Changes to a nanobody modelled against a DUF3263 domain protein

The target is a DUF3263 domain-containing protein from Actinomycetes.

Target sequence: MTPIDSLEAQNSAGVLSERDRNILDFECAWWQQPGGKEEAIRQTFGLSPARYFQLLNELIDRRVALEYDPLLVKRLLRLREERRQARQRRMSTAAPAEESPNA

Starting nanobody, numbered sequentially along the chain: QVQLVESGGGSVQPGESLRLSCQASGRSVIFYSMAWYRQAPGKQRELVARIRLSGRAKYGDSAWGRFTISRDNTRNTVYLQMTSLNVEDTAVYYCNGRPYVNADSGDYEEYWGRGTQVTVSS

Structure prediction before any mutation:
């Protein structure tokens, strides 16, 4: 491996992209306008809500995101775990049926 | 689709302060990277300040240390607090909104206000 490969890995691991920073900023600000979150996602990023949440879910697992906004990231991780647990409780009913996926 | 209207311009003496406001309508400022630009007669339009949703700001060289950009997302307004004004700050000041959409392609529409005149003269 070359020093160039090591530098690229360091830069990738130690730097949030501009879109990543905008996603984290948006999570703190989206509610400050009258519209719903999904419409605000489309207007802000031009992304489908599904793609946005995929990116957000991957982002909050990264250390650099935690360093950027620790309180936000910790809150988002907690909310994700709560949704997982709620889905598990619903799946434990006596007569399981096809249900909507968790958020 | 956002409409931007600047206010707060006027004539002042060197050393005085002035606060500019940019009222947005049609869409929330949260959908835009918001900025102030200025243009003096015969000069190119230049960035004065830009502000992120987080409140973090960047300043042009002529503004650094003297001007403060801020935003109030719930009032849909962006501000420029200008202090220690000098004659070289005389310009039309413009509010700018740059949407975040198409950041990958860079193909987006910027939105501009009509500007507000700031005149600094002794």
């Amino acid at each position: 491996m070359t020093p160039i490969d090591s530098l690229e890995a360091q830069n990738s691991a130690g730097v949030l992209s501009e879109r990543d920073r905008n996603i984290l900023d948006f999570e703190c600000a989206w509610w400050q306008q009258p519209g719903g979150k999904e419409e605000a996602i489309r207007q802000t990023f031009g992304l489908s809500p599904a793609r946005y949440f995929q990116l957000l879910n991957e982002l909050i697992d990264r250390r650099v995101a935690l360093e950027y906004d620790p309180l936000l990231v910790k809150r988002l991780l907690r909310l994700r775990e709560e949704r997982r647990q709620a889905r598990q409780r619903r799946m434990s009913t006596a007569a399981p049926a096809e249900e909507s996926p968790n958020a | 689709q956002v409409q931007l209207v600047e206010s707060g311009g006027g004539s002042v003496q060197p050393g005085e302060s002035l606060r500019l406001s940019c009222q947005a309508s049609g869409r929330s400022v949260i959908f835009y990277s918001m900025a102030w630009y200025r243009q003096a007669p015969g000069k190119q339009r230049e960035l004065v300040a830009r502000i992120r949703l987080s409140g973090r700001a960047k300043y042009g060289d002529s503004a650094w240390g003297r001007f403060t950009i801020s935003r109030d997302n719930t009032r849909n307004t962006v501000y420029l607090q200008m202090t220690s004004l000098n004659v070289e700050d005389t310009a039309v000041y413009y509010c700018n909104g740059r949407p975040y959409v198409n950041a990958d392609s860079g193909d987006y529409e910027e939105y501009w206000g009509r500007g507000t005149q700031v005149t600094v003269s002794s």

All structures and all shifts in binding described here are computed predictions, not measurements.

1. Changing serine 54 to glycine in the nanobody's CDR2 is predicted to strengthen binding. Ser54 rests against the target's Asp25, whereas Gly54 hydrogen-bonds to that residue through its backbone. Losing the side chain may let the loop approach the carboxylate more closely. This design becomes the template, the best so far, on which further changes are made.

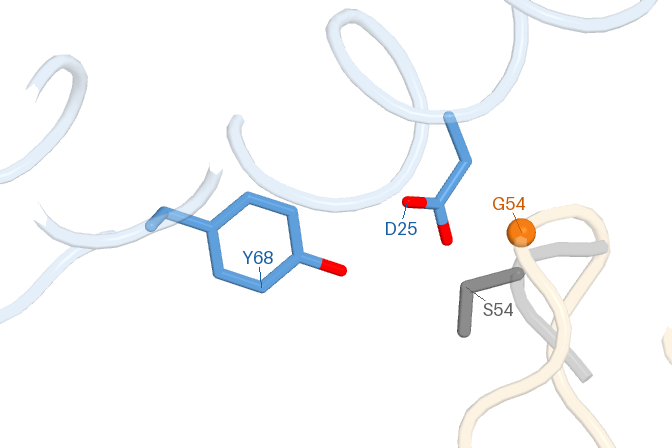
Serine 54 to glycine near the target's Asp25 and Tyr68, with the old side chain in gray, the new residue in orange and target residues in blue. Each close-up shows one of several predicted models, with close polar atoms joined by dashes; the description keeps to bonds found in a majority of the models.

2. With arginine 52 to valine in CDR2, the modelled interface deteriorates sharply, and no reliable pose emerges. In the template, Arg52 forms salt bridges with the target's Glu18 and Asp25, hydrogen-bonds to Asn22 and lies against Arg21. Valine is short and nonpolar, so it probably can neither reach nor satisfy this acidic, polar patch. The template keeps Arg52.

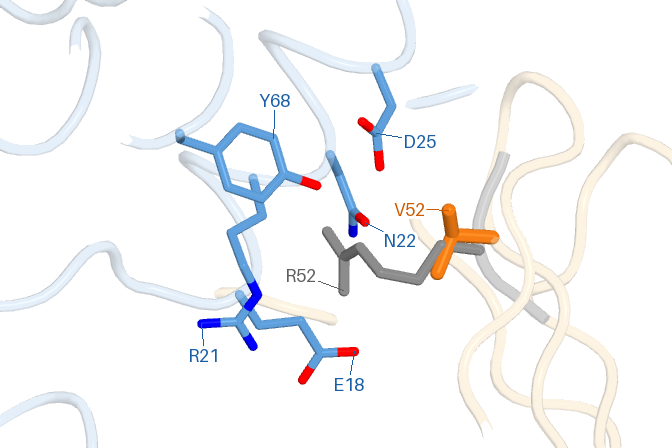
Arginine 52 to valine, with the target's Glu18, Arg21, Asn22 and Asp25.

3. Two CDR1 changes, isoleucine 30 to tryptophan and phenylalanine 31 to threonine, together make the modelled interaction weaker. The new tryptophan keeps isoleucine's contacts with the target's Trp30 and Gln33 and adds Phe26 and Ala29. Threonine, however, only grazes Gln43 and Thr44, where Phe31 sits against both and against Ala40. The nanobody shifts, gaining salt bridges from its Arg56 but losing the hydrogen bond from its Arg27 to the target's Gln43. Neither change can be blamed alone, and both are dropped.

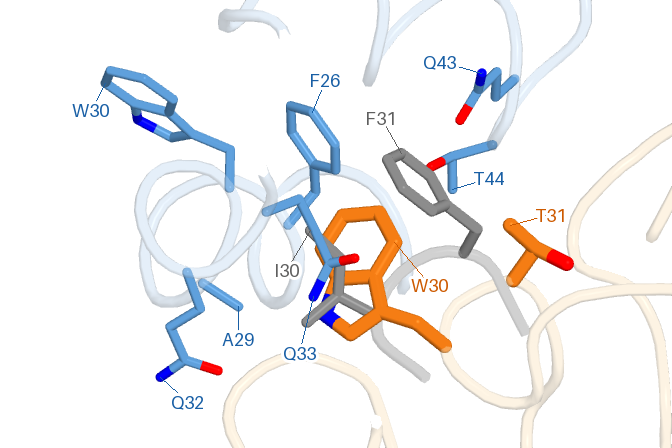
Isoleucine 30 to tryptophan and phenylalanine 31 to threonine, with the target's Phe26, Ala29, Trp30, Gln33, Gln43 and Thr44.

4. Predicted affinity falls steeply with phenylalanine 31 to aspartate, and the model cannot place the nanobody with confidence. The phenyl ring covers the target's Ala40, Gln43 and Thr44, none of which offers a positive charge. A carboxylate there would likely give up both the packing and its surrounding water for little return. Phe31 stays.

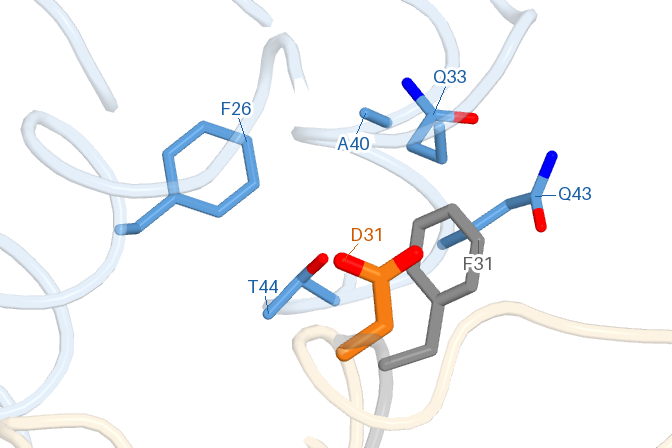
Phenylalanine 31 to aspartate, laid onto the template's pose beside the target's Ala40, Gln43 and Thr44.

5. Arginine 56 to glutamine, in CDR2, is predicted to weaken binding. Arg56 lies along the target's Tyr68 and hydrogen-bonds to its backbone, while the shorter glutamine hardly reaches it. The nanobody's Arg52 also loses contact with the target's Arg21. Arginine's reach seems useful at this edge, and the template retains it.

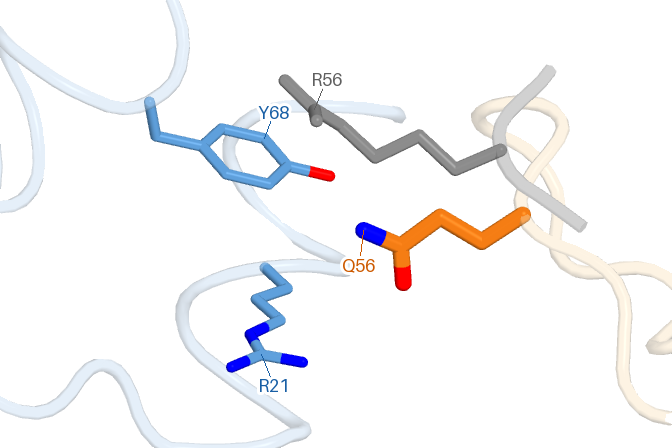
Arginine 56 to glutamine, with the target's Arg21 and Tyr68.

6. When glycine 54 to asparagine is combined with asparagine 102 to leucine in CDR3, predicted binding is much weaker and the pose becomes uncertain. In the template, Gly54 bonds through its backbone to the target's Asp25, and Asn102 just brushes the target's Phe45. Crowding beside Asp25 is a plausible cause, but the effects cannot be separated. Neither change is kept.

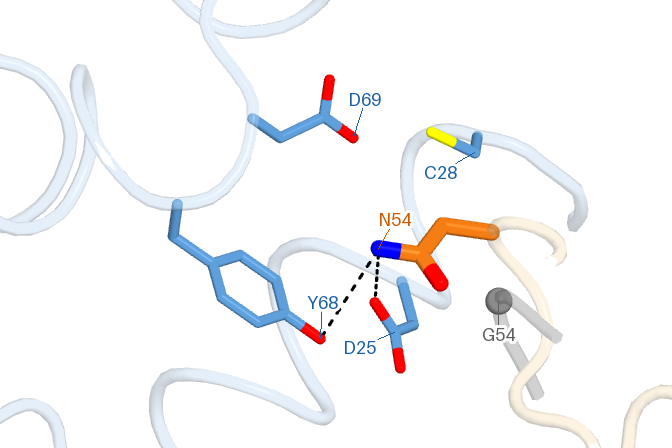
Glycine 54 to asparagine, with the target's Asp25, Cys28, Tyr68 and Asp69.

7. The modelled interaction gets weaker with asparagine 102 to tyrosine. The ring makes no lasting contact, so even asparagine's light touch on the target's Phe45 disappears. In CDR2, Arg52 leaves the target's Arg21, Leu53 leaves Ala29, and Gly54 loses its bond to Asp25. The local contacts do not explain these effects on another loop. The template is unchanged.

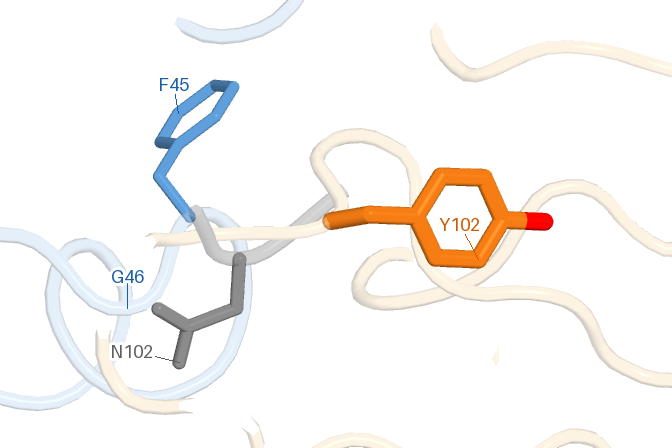
Asparagine 102 to tyrosine, with the target's Phe45 and Gly46.

8. Leucine 53 to glutamate in CDR2, together with asparagine 102 to glutamine, makes predicted affinity fall a long way, leaving no dependable pose. Leu53 nestles against the target's Asp25, Phe26 and Ala29, while Asn102 is marginal to the interface. Glutamate would bring a negative charge beside Asp25 and onto nonpolar surface, which makes it the likelier cause, though it is not tested alone. Both changes are discarded.

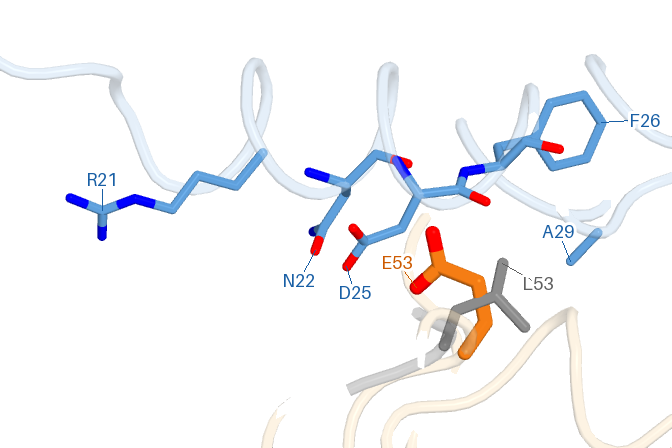
Leucine 53 to glutamate, laid onto the template's pose near the target's Asp25, Phe26 and Ala29.

9. Tyrosine 100 to phenylalanine, in CDR3, leaves predicted binding about the same. Either ring sits against the target's Asn22 and Thr44, suggesting that the hydroxyl adds little in this pose. The template keeps Tyr100.

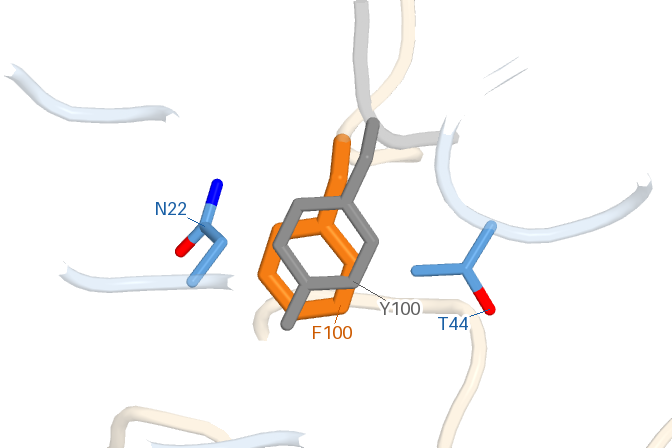
Tyrosine 100 to phenylalanine, with the target's Asn22 and Thr44.

10. With serine 28 to threonine in CDR1, predicted binding is far weaker. Ser28 touches the target's Gln33, but threonine finds no stable partner. CDR2 also rearranges: Gly54 loses its bond to the target's Asp25, and Arg56 trades the Tyr68 backbone for a salt bridge with Asp25. The contacts do not show why an added methyl group has so large an effect. Ser28 remains.

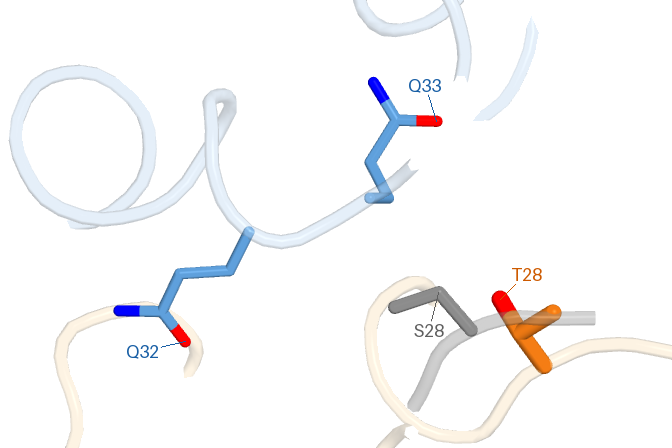
Serine 28 to threonine, with the target's Gln32 and Gln33.

11. Glycine 54 to leucine makes the modelled interface deteriorate severely, with no trustworthy placement of the nanobody. Glycine's backbone bond to the target's Asp25 implies a close approach that a bulky nonpolar side chain would probably obstruct. This fits the result with asparagine in design 6. The change is not adopted.

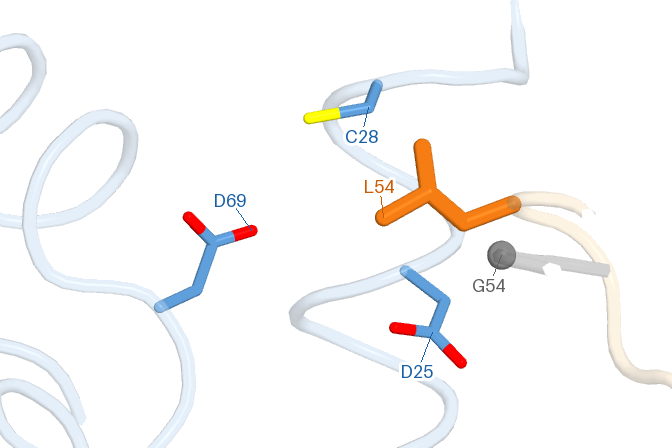
Glycine 54 to leucine, with the target's Asp25, Cys28 and Asp69.

12. Phenylalanine 31 to tryptophan is predicted to weaken binding greatly. The larger ring still meets the target's Gln43 and Thr44 but loses Ala40, and the nanobody moves. Its Arg27 and Ser28 part from the target's Gln43 and Gln33, and new contacts with the target's Ser17, Glu18 and Asp69 do not compensate. With the threonine and aspartate results, this suggests that the pose suits phenylalanine's particular size and nonpolar character. The template stands.

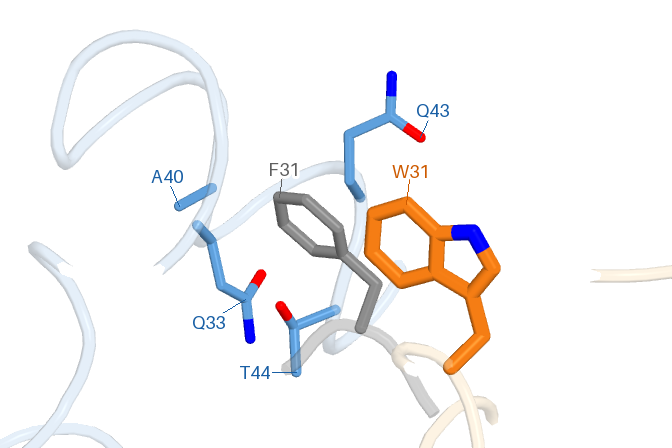
Phenylalanine 31 to tryptophan, with the target's Gln33, Ala40, Gln43 and Thr44.

13. With alanine 57 to threonine in CDR2 and proline 99 to valine in CDR3, predicted affinity rises. Position 57 has no consistent target contact before or after, and Val99 only skims the target's Gln43 and Thr44, where proline makes no steady contact. The larger difference is a shift in pose. The nanobody's Ile30 now meets the target's Ala40 and Gln43 and forms a backbone-to-backbone hydrogen bond with Gln43, while Arg27, Ser28 and Phe31 give up contacts in that region. Removing proline's constraint may let CDR3 settle differently, but neither change is isolated. Both enter the template.

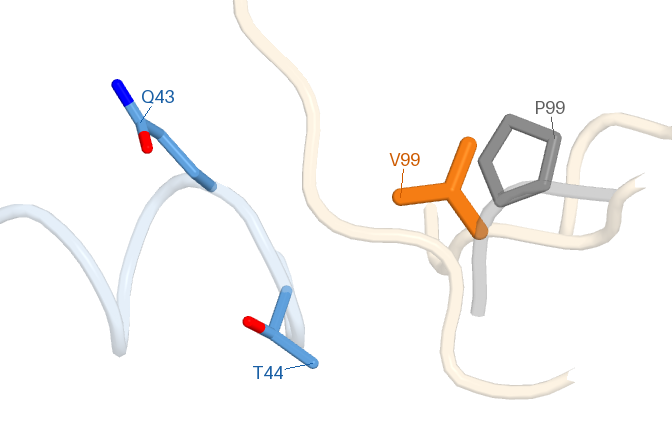
Proline 99 to valine, with the target's Gln43 and Thr44.

14. The modelled interface improves with glycine 54 to serine, which restores the starting residue. In the shifted pose, glycine has only faint contact with the target's Asp25 and Ala29, whereas serine both rests against Asp25 and hydrogen-bonds to it. The nanobody's Arg52 also closes on Asp25, and its framework Asn73 on the target's Gln32. Set beside design 1, this suggests that the better small residue here depends on the pose. Ser54 is carried forward.

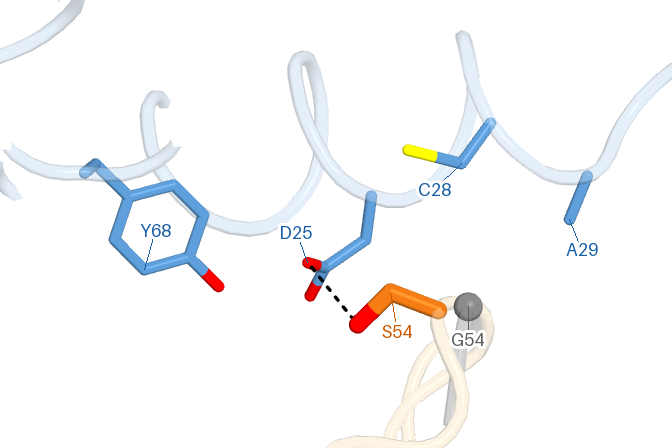
Glycine 54 to serine, with the target's Asp25, Cys28, Ala29 and Tyr68.

15. Predicted affinity holds roughly steady with serine 28 to isoleucine. Both residues merely brush the target's Gln43, and a new backbone hydrogen bond between the nanobody's Asn73 and the target's Gln33 brings no clear gain. Position 28 has already left Gln33 in this pose, which may be why isoleucine is tolerated although threonine was costly earlier. The template keeps serine.

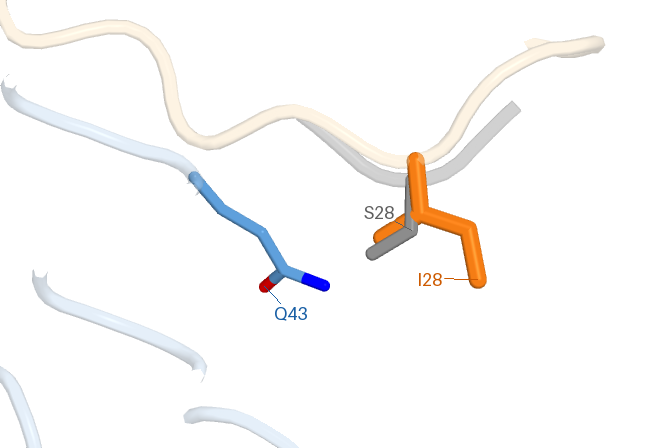
Serine 28 to isoleucine, with the target's Gln43.

16. Alanine 103 to glutamine, in CDR3, makes the modelled interaction much weaker. Ala103 fits against the target's Arg19, Phe45 and Leu47, with a hydrogen bond between its backbone and that of Phe45. Glutamine touches the same residues but trades that bond for a backbone hydrogen bond with Arg19. The nanobody's Tyr100 and Asp104 lose their packing against the target's Thr44 and Leu47, so the longer side chain probably pries the loop away. Ala103 stays.

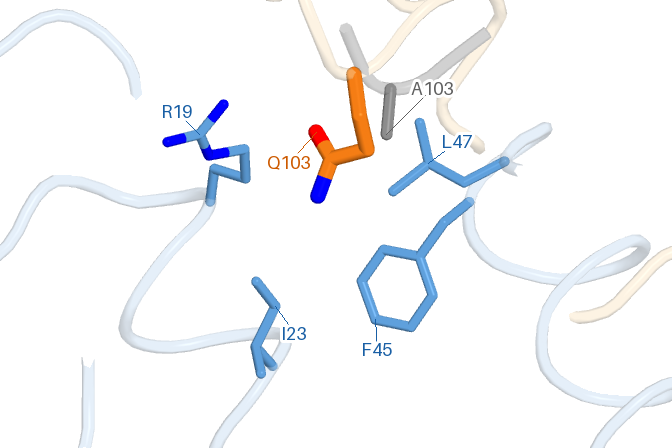
Alanine 103 to glutamine, with the target's Arg19, Ile23, Phe45 and Leu47.

17. Arginine 52 to lysine makes little difference to predicted binding. Lysine keeps the hydrogen bond to the target's Asn22 and the contact with Asp25. It loses the salt bridge to Asp25, but the nanobody's Arg56 forms one instead, and the close approach to the target's like-charged Arg21 is gone. These effects may cancel. Given the valine result, a long, positively charged side chain appears to be what matters. Arg52 is retained.

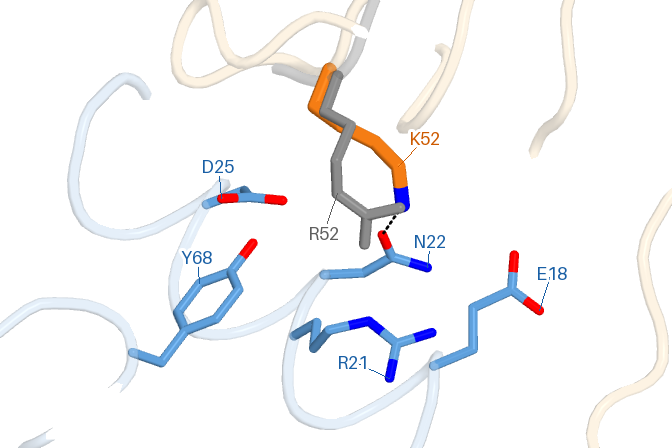
Arginine 52 to lysine, with the target's Glu18, Arg21, Asn22 and Asp25.

18. With asparagine 102 to aspartate, the modelled interaction is essentially unchanged. These similarly sized residues both skim the target's Phe45, Gly46 and Leu47, so the added charge probably stays exposed to water. The nanobody's Asn73 gains a backbone hydrogen bond with the target's Gln33, without clear benefit. The change is not taken up.

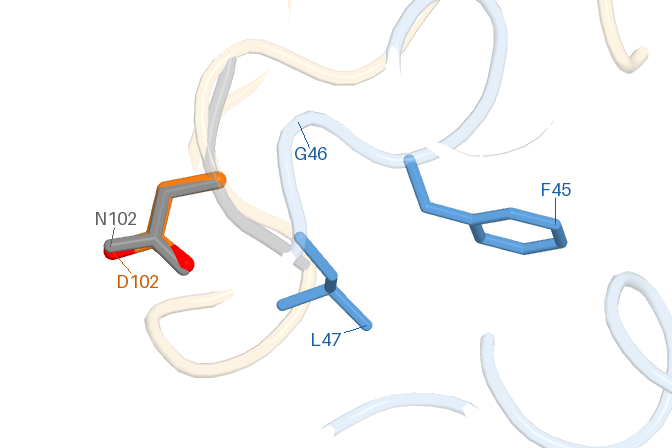
Asparagine 102 to aspartate, with the target's Phe45, Gly46 and Leu47.

Design 14 is the best overall, with a confidently modelled interface and predicted binding far stronger than at the start. Because position 54 returns to serine, it differs from the starting nanobody only by alanine 57 to threonine and proline 99 to valine.

Final sequence: QVQLVESGGGSVQPGESLRLSCQASGRSVIFYSMAWYRQAPGKQRELVARIRLSGRTKYGDSAWGRFTISRDNTRNTVYLQMTSLNVEDTAVYYCNGRVYVNADSGDYEEYWGRGTQVTVSS

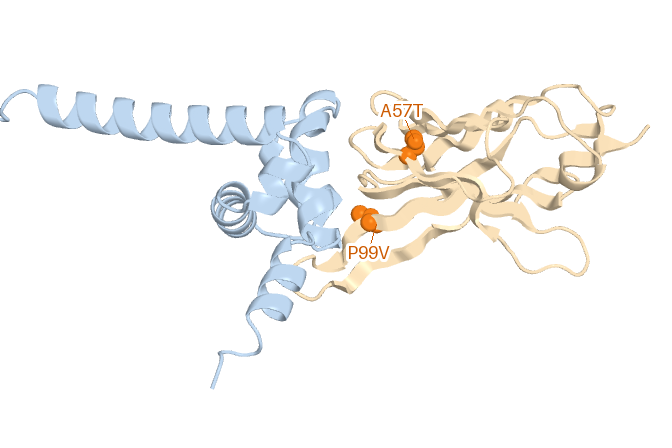
The whole final complex, with the target in pale blue, the nanobody in pale orange and the side chains that differ from the start as orange spheres.

Along the target helix bearing Asn22 and Asp25, the predictions favor a CDR2 with arginine or lysine at 52, nonpolar leucine at 53 against Phe26 and Ala29, and a small residue at 54, preferably serine in the final pose. Arginine at 56 reaches the target's Tyr68, and framework Asn73 and Thr74 meet its Gln32.

Across the target's stretch from Gln43 to Leu47, the predictions favor close backbone pairing: the nanobody's Ile30 with Gln43, Tyr100 with Thr44, and a small Ala103 with Phe45. Phenylalanine serves as well as tyrosine at 100, though that comparison comes from the earlier pose. The nanobody's Asp104 adds salt bridges to the target's Arg19 and Arg51, and Thr57 and Val99 are best kept as a pair.

The predictions argue against a short nonpolar residue at 52, bulk at 54 or 103, glutamine at 56, tyrosine at 102 and, less certainly, an acid at 53. Replacing Phe31 or putting threonine at 28 is costly in the earlier pose, although neither position is a main contact in the final one. Because such preferences can move with the pose, each is worth checking again whenever the nanobody shifts.